The target was a DUF1573 domain-containing protein from Chryseobacterium: MKNLKITALLAVLAFSPFYANVFPTDNAPVVRMLADVTWKSESIDVGNIPQGKPKLIRFEFTNTSKKPIIIENVAPSCGCTTADYTKTPILPGKKGFVEASYNAASAGAFMKTVNVTTSDSKTPKTLTFKGTVVAS

The starting design was an 86-residue minibinder: SMAAIRAFRRFERVYRSGNYSLELIKRRAREVLRPAERAVEGDRDPSEQAQENRSDIRVMAEEARQEDNPEHIRQSLQGIINIIQQ

Structure prediction before any mutation:
């Protein structure tokens, strides 16, 4: 009549969390998330710029993964910005770029974004550039 | 290799037309890969840069063969051609 939940429990204890010296490595950064893409800077302040003169802002990254990375899409947040980018695979250890051209048509402070989709991630990366357009 | 460069121009013409099957794009890609790989196999330059160039071409060629996204295929082929033309 004895149905042994204890037998299942004993198997669980053999692999229990009290085998704590074999847990995922909170003391060792071995399982730390290595970034596949390491940006030199994700936010650039261009300071004061003259109104009506387009400003180029260059974002660079290094492929810190072991696989080729392809830039799939680059989407500026506004029509005031166009973008160019590396259109060949960025091999491991190599650099890629995203370059925004901001038209600087409106005077005053600005903060704009460029969303970058790379082949290694489903989530776009948001790059930010900011500054102040000084009226002419 | 002029053969790889000419094949890539044919690939780009088809790609830019927007009128193609995946099978057609892969066939045109192979027309680029074959002469590019022959150039790699014939290159005996022992320098570190030349070894890196040959390795990079091999990686991009493998990516182009395994990829089903036409833009990814095009980018891999473009990378190969850039190395050949330098």
């Amino acid at each position: 009549m004895k149905n042994l939940k204890i037998t299942a429990l004993l198997a669980v204890l053999a692999f229990s969390p009290f085998y704590a010296n074999v847990f995922p490595t909170d003391n060792a950064p071995v399982v730390r998330m290595l970034a596949d893409v390491t940006w030199k800077s994700e936010s650039i302040d261009v300071g004061n710029i003259p109104q009506g003169k387009p400003k180029l802002i260059r974002f660079e990254f290094t492929n810190t993964s072991k696989k080729p990375i392809i830039i799939e899409n680059v989407a500026p947040s506004c029509g005031c910005t166009t973008a160019d980018y590396t259109k060949t695979p960025i091999l491991p250890g190599k650099k890629g770029f995203v370059e925004a051209s901001y038209n600087a048509a409106s005077a005053g402070a600005f903060m704009k974004t460029v969303n970058v989709t790379t082949s290694d991630s489903k989530t776009p990366k948001t790059l930010t550039f900011k500054g102040t357009v000084v009226a002419s | 290799s002029m053969a790889a460069i000419r094949a890539f121009r044919r690939f780009e013409r088809v790609y830019r037309s927007g009128n193609y099957s995946l099978e057609l794009i892969k066939r045109r890609a192979r027309e680029v890969l074959r002469p590019a790989e022959r150039a790699v196999e014939g290159d005996r330059d022992p320098s570190e840069q030349a070894q890196e160039n040959r390795s990079d071409i091999r990686v991009m060629a493998e990516e182009a063969r395994q990829e089903d996204n036409p833009e990814h295929i095009r980018q891999s082929l473009q990378g190969i051609i850039n190395i050949i033309q330098q």

The site lay mostly on target loops, with a nonpolar patch of Pro68, Ile70, Pro89 and Leu91 among polar neighbours. From binder helix 3, Glu52 and Asp56 formed salt bridges to target Lys94, while Asp56, Met60 and Glu63 rested on Leu91, Pro89 and Pro68, respectively. From helix 4, His72 met target Ile70 and Glu72, Gln75 hydrogen-bonded to the backbone of Ile71, and Gln78 leaned on Thr88. All structures and outcomes here were computed, not measured.

The first variant combined Tyr20Phe, His72Leu and Gln75Arg, and was predicted to bind far less avidly than the starting design. No reliable pose emerged. Binder Tyr20, in a loop, had no steady contact, but His72 and Gln75 had both made hydrogen bonds to the target. Leucine cannot form such a bond and arginine has a different reach, so the helix 4 edits were the likelier causes.

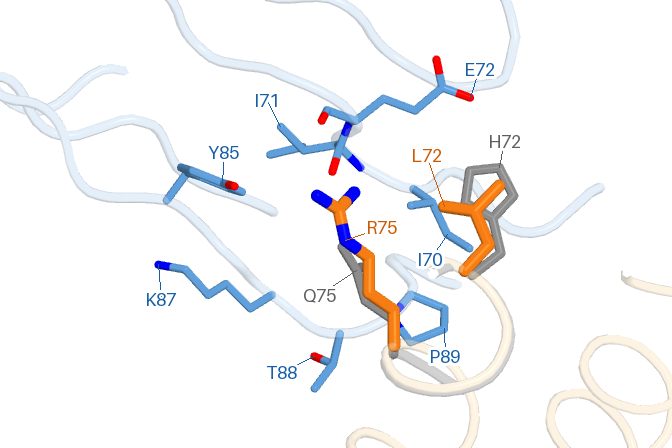
Gln75Arg and His72Leu laid onto the earlier pose near target Ile70, Ile71 and Glu72, with old side chains gray, new ones orange and target residues blue. Only one of the repeated predictions is pictured each time, with dashes for its possible hydrogen bonds; the text counts only contacts that most of the models share.

Asp56Gly made the binder a far less potent partner in the prediction, with no dependable pose. The aspartate had rested against target Leu91 and paired with Lys94. Glycine offers no side chain for either job and tends to loosen helices, and both effects may have mattered.

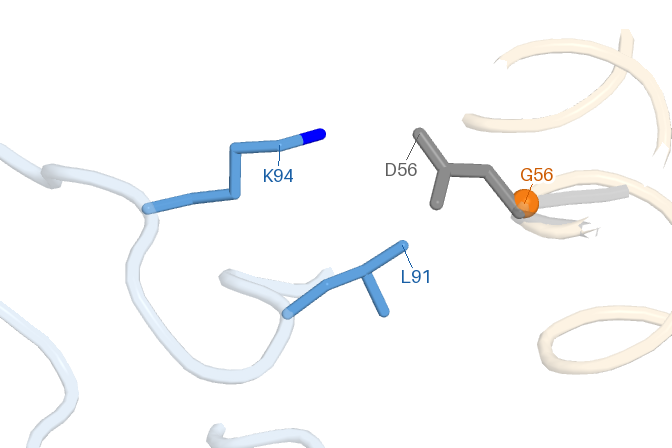
Asp56Gly laid onto the earlier pose, beside target Leu91 and Lys94.

With Asp68Asn introduced, binding was expected to weaken. This binder loop residue had no steady contact with the target as either acid or amide, so the contacts did not explain the loss.

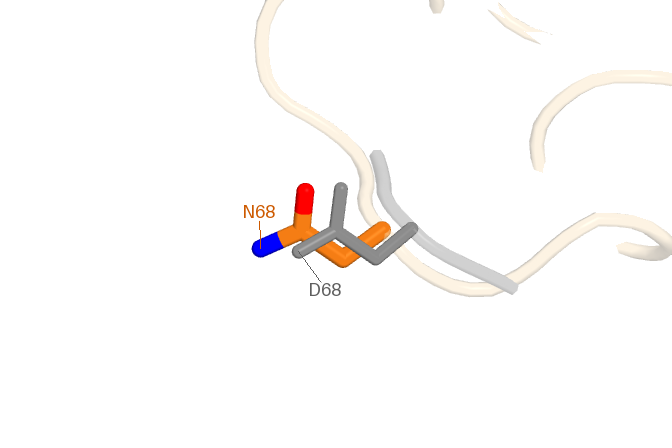
Asp68Asn, with no target residue close enough to be drawn.

Glu52Val, Asp56Pro, Glu63Arg and Gln75Met were evaluated together, and the computed verdict was strongly unfavorable. The binder could not be placed with confidence. Both acids that had paired with target Lys94 were gone, as was the amide that had bonded to Ile71, and the charge beside Pro68 was reversed. Proline probably also distorted helix 3.

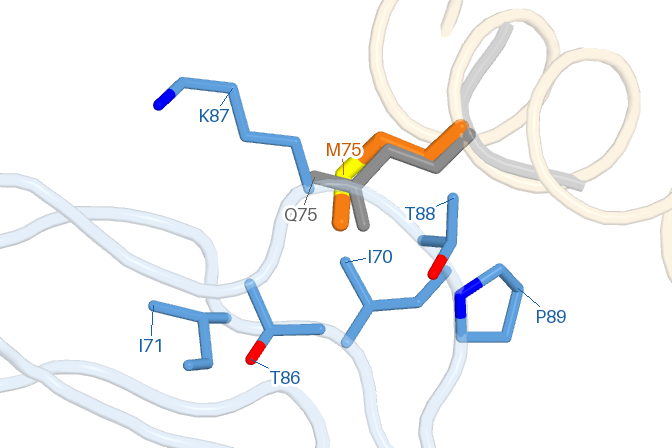
Gln75Met laid onto the earlier pose, among target Ile70, Ile71 and Thr86 through Pro89.

The combination of Glu37Arg, Glu63Gln, His72Phe and Arg74Tyr boosted predicted affinity and became the current lead. Binder His72 had touched target Ile70 and hydrogen-bonded to Glu72, whereas Phe72 nestled among Pro68, Ile69, Ile70, Pro89 and Ser119. Binder Gln63 only brushed target Pro68, and Arg37 and Tyr74 made no steady contact. A nonpolar ring on this largely nonpolar patch was the most plausible source of the gain, although no variant isolated it.

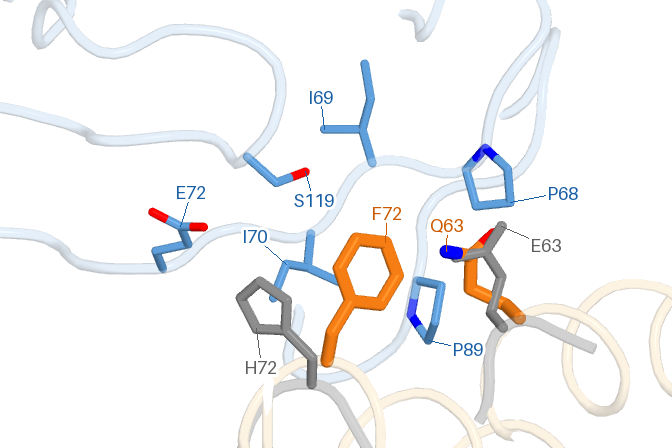
His72Phe and Glu63Gln with target Pro68, Ile69, Ile70, Glu72, Pro89 and Ser119.

For this new lead, Glu52Arg, Asp56Tyr, Phe72Leu and Gln75Arg greatly hindered modelled binding and left the pose uncertain. Target Lys94 lost both acidic partners, one replaced by a potentially repulsive positive charge. Helix 4 also gave up its broadly packed ring and a glutamine that by now bonded to the target backbone at both Ile71 and Thr88.

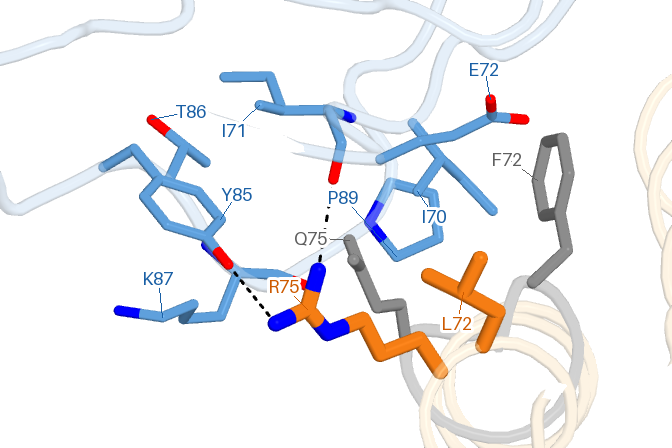
Gln75Arg and Phe72Leu near target Ile70, Ile71, Glu72, Lys87 and Pro89.

The binder with Val59Phe alone was predicted to bind far less avidly than the current lead. The valine, on helix 3, had only grazed target Pro68 and Leu91. A much larger ring may not have fitted with the binder seated as it was, but without a trustworthy pose that remained a guess.

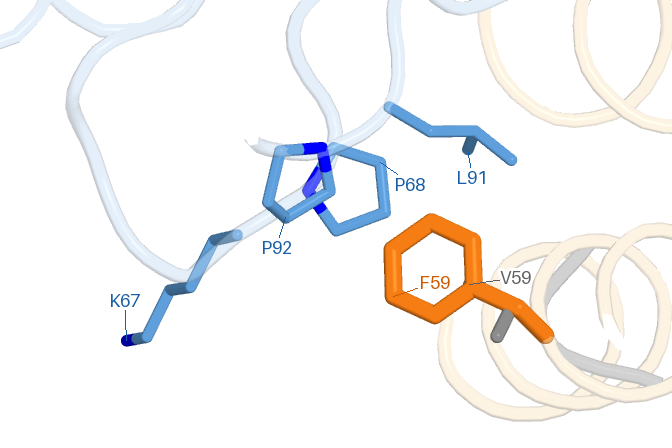
Val59Phe laid onto the earlier pose, near target Lys67, Pro68, Leu91 and Pro92.

Gln63Glu, Phe72His and Ser76Tyr together rendered the binder less potent in the calculation. On helix 4, Tyr76 reached target Pro68, Ile70 and Pro89, much more than serine had. However, His72 regained its bond to target Glu72 while surrendering most of the phenylalanine's packing, and binder Gln75 lost its bond to Thr88. Those losses apparently outweighed the added contacts, including a firmer one between binder Glu63 and target Pro68.

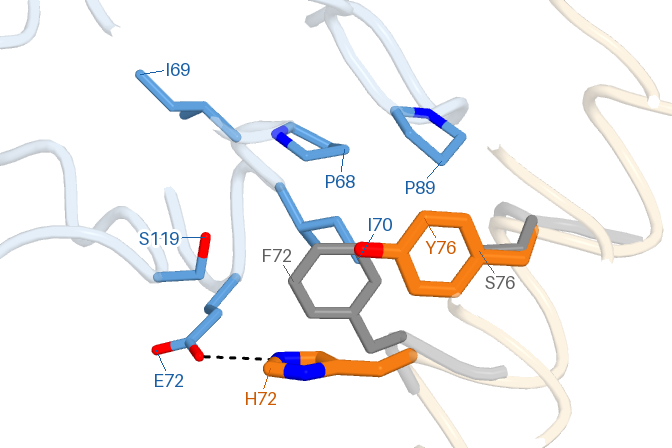
Phe72His and Ser76Tyr with target Pro68, Ile70, Glu72, Pro89 and Ser119.

When Asp56Tyr was introduced alone, predicted binding weakened sharply and no convincing pose remained. Tyrosine might seem a good neighbour for target Leu91, but it could not keep the aspartate's salt bridge to Lys94, and its ring may have been too bulky for the space.

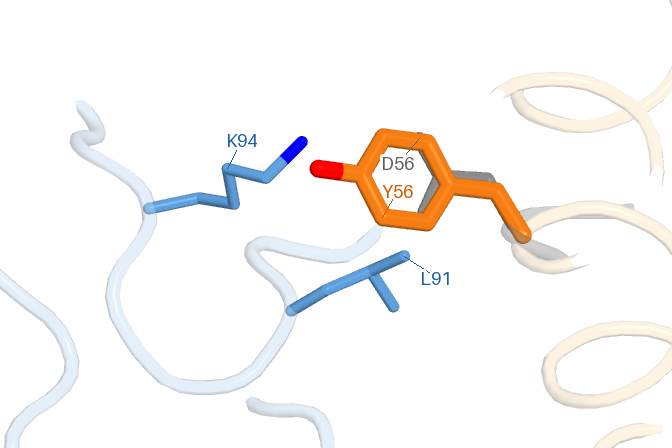
Asp56Tyr laid onto the earlier pose, next to target Leu91 and Lys94.

Met60Arg, Asn69Arg and Phe72Leu were assessed as a set, and the prediction was very unfavorable, with the pose unresolved. Binder Met60 had lain against target Pro89, probably a poor place for a charged group, and leucine at 72 offered less surface than the ring. Asn69, in a binder loop, had only skimmed target Glu72. Their shares of the loss could not be separated.

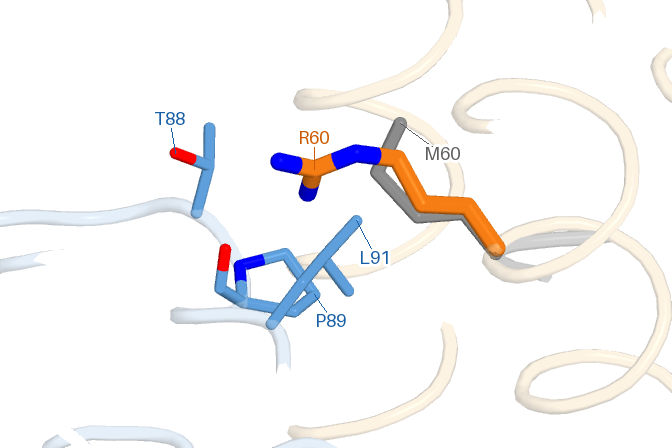
Met60Arg laid onto the earlier pose, by target Thr88, Pro89 and Leu91.

The Tyr74Arg edit raised predicted affinity and was carried into the current lead. It restored the starting residue on helix 4, so the earlier tyrosine had apparently been a passenger in its set. Tyrosine had made no steady contact, while arginine lightly touched target Lys87, and binder Phe72 lost its contacts with Ile69 and Pro89. These changes did not readily explain the gain.

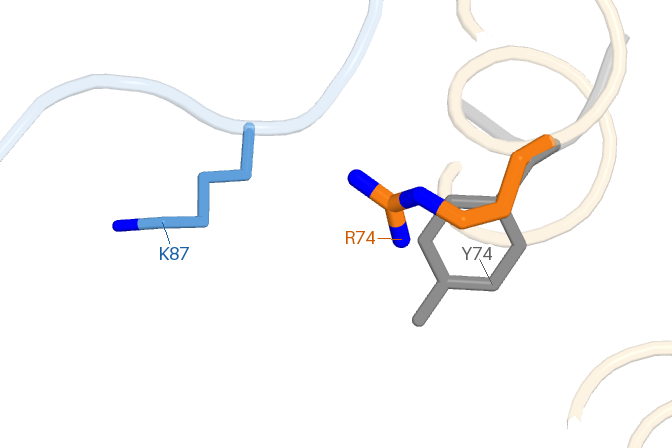
Tyr74Arg beside target Lys87.

In this background, Asp56Trp severely hindered computed binding and gave no reliable pose. In the current lead the aspartate still rested on target Leu91 but no longer showed a salt bridge. That suggested excess bulk, more than lost charge, as the trouble with tryptophan and perhaps with tyrosine before it.

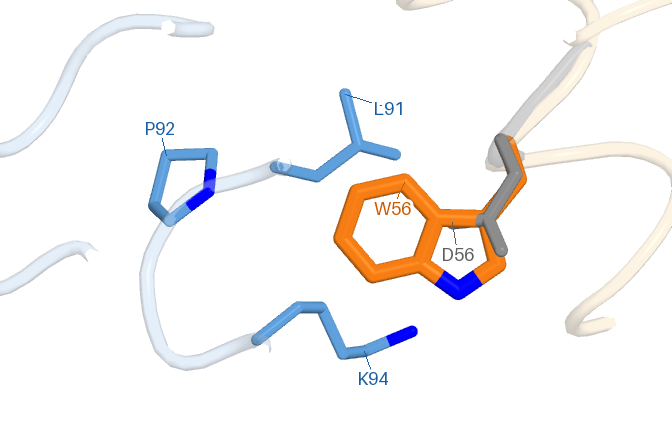
Asp56Trp laid onto the earlier pose, near target Leu91, Pro92 and Lys94.

A variant with Gln63Tyr, Phe72Tyr, Gln75His and Gln78Asp was expected to bind far less avidly than the current lead, and its placement was uncertain. All four edits replaced contacting residues. Histidine probably could not reproduce the bonds from binder Gln75 to the target backbone, and Tyr72 added a hydroxyl to a ring that had sat by target Pro68 and Ile70. The other edits brought bulk toward Pro68 and charge toward Thr88.

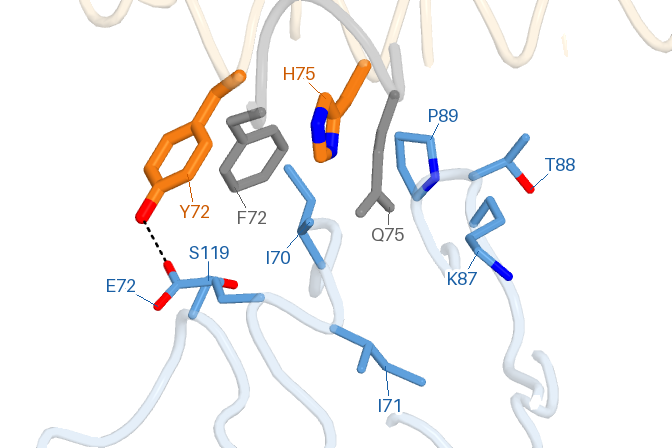
Gln75His and Phe72Tyr with target Ile70, Ile71, Glu72, Lys87, Thr88, Pro89 and Ser119.

Asp56Asn, Val59Phe and Ser76Tyr made the binder more potent in the prediction, and this variant became the current lead. The pose shifted. Binder Asn56 kept target Leu91 and added Pro68, Phe59 lay against Lys67 and Pro68, Tyr76 covered Ile70, and Met60 spread onto Pro68 and Leu91. In exchange, binder Glu52 lost its salt bridge, and Gln63 and Phe72 left Pro68, with Phe72 now touching target Glu72.

Context evidently mattered, since Val59Phe had fared badly alone and Ser76Tyr had belonged to a losing set. Perhaps a neutral residue of aspartate's size let helix 3 settle where the new ring had room, but the gain can only be assigned to the three together.

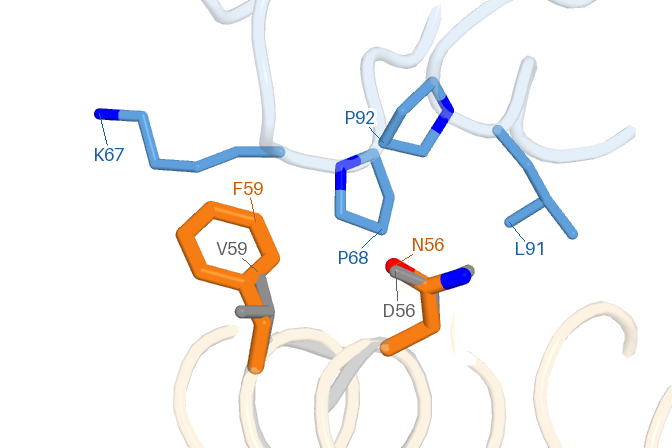
Asp56Asn and Val59Phe near target Lys67, Pro68, Leu91 and Pro92, with the old binder laid onto the new pose.

With Asn56Trp, Phe59Lys, Phe72Tyr and Tyr76Met introduced, binding was predicted to fall steeply, and no credible pose was found. Binder position 56 again received a bulky ring, and lysine put a positive charge where Phe59 had lain against target Lys67. Both aromatic contacts with target Ile70 were altered as well, leaving several possible causes.

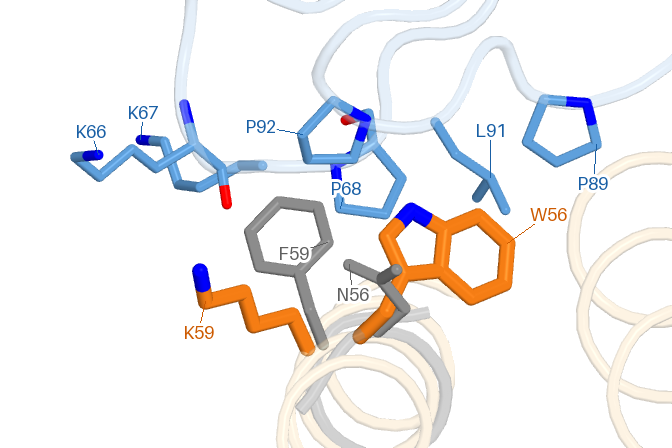
Asn56Trp and Phe59Lys laid onto the earlier pose, near target Lys67, Pro68, Pro89 and Leu91.

Ile25Leu, Phe72Leu and Gln75Arg were evaluated together, and the computed call was unfavorable. Binder position 25, on helix 2, made no steady contact either way. Arg75 kept the glutamine's contacts, including the bond to target Ile71, but Leu72 no longer reached Ile70. Binder Arg74 also lost a hydrogen bond to the backbone of target Lys87 that it made in the current lead. Either loss could have contributed.

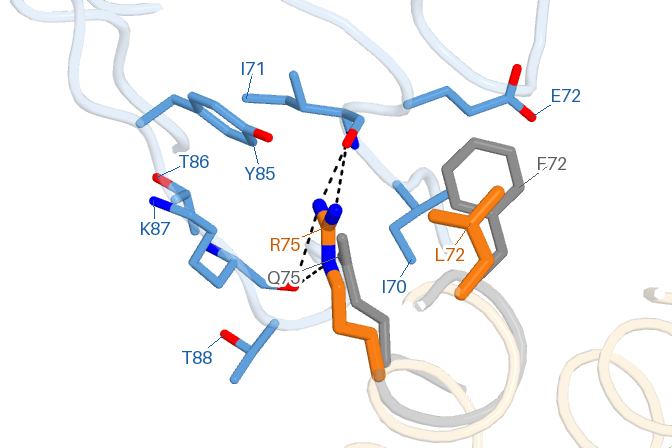
Gln75Arg and Phe72Leu among target Ile70, Ile71, Glu72 and Tyr85 through Thr88.

The set of Phe72Tyr, Gln75Met, Tyr76Trp and Gln78Val badly compromised predicted affinity. The binder adopted a different pose, with Tyr72 on target Pro68, Trp76 on Pro89, and Val78 on Ile70 and Glu72. Binder Met75 touched the nonpolar patch, but the hydrogen bond to target Ile71 was gone. Greasier side chains thus found contacts, yet seemingly could not replace a directional bond that helped hold helix 4 in register.

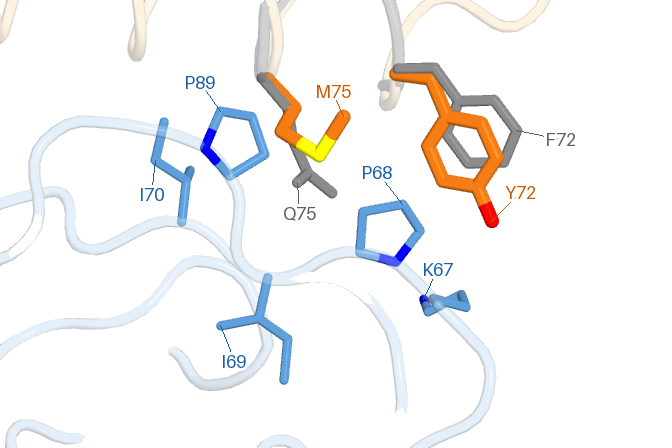
Gln75Met and Phe72Tyr near target Pro68, Ile70 and Pro89, with the old binder laid onto the new pose.

The best design overall was the lead obtained with Asp56Asn, Val59Phe and Ser76Tyr, which also carried Glu37Arg, Glu63Gln and His72Phe. It had a confidently modelled interface and was predicted to bind far better than the starting design.

Its sequence was: SMAAIRAFRRFERVYRSGNYSLELIKRRAREVLRPARRAVEGDRDPSEQAQENRSNIRFMAEQARQEDNPEFIRQYLQGIINIIQQ

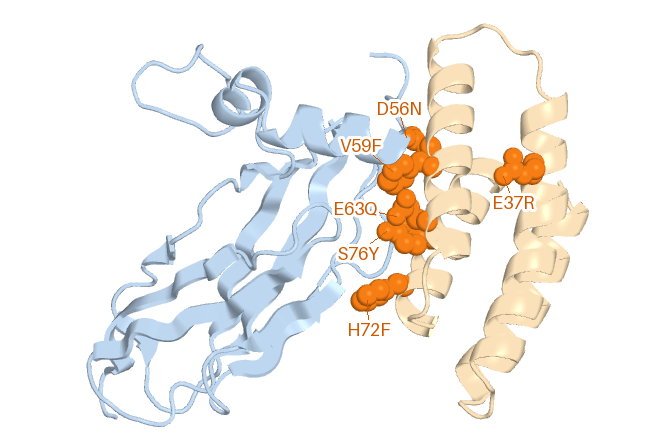
The whole final complex, with the target pale blue, the binder pale orange and side chains that differ from the start as orange spheres.

The predictions favored a binder that covered the target's Pro68, Ile70, Pro89 and Leu91 while hydrogen-bonding to the nearby backbone. On binder helix 4, that meant aromatic Phe72 and Tyr76 over target Ile70, with Gln75 bonding to Ile71 and Arg74 to Lys87. On helix 3, it meant a compact polar residue at 56, a flexible nonpolar Met60, and Phe59 against target Lys67 and Pro68, a ring favored only in company with Asn56 and Tyr76. Salt bridges to target Lys94 were dispensable in that arrangement.

The clearest things to avoid were glycine or a large aromatic at binder position 56. Every variant that replaced Gln75, put leucine or tyrosine at 72, or placed a positive charge at 59 or 60 was also predicted to bind worse, although those edits always came with others.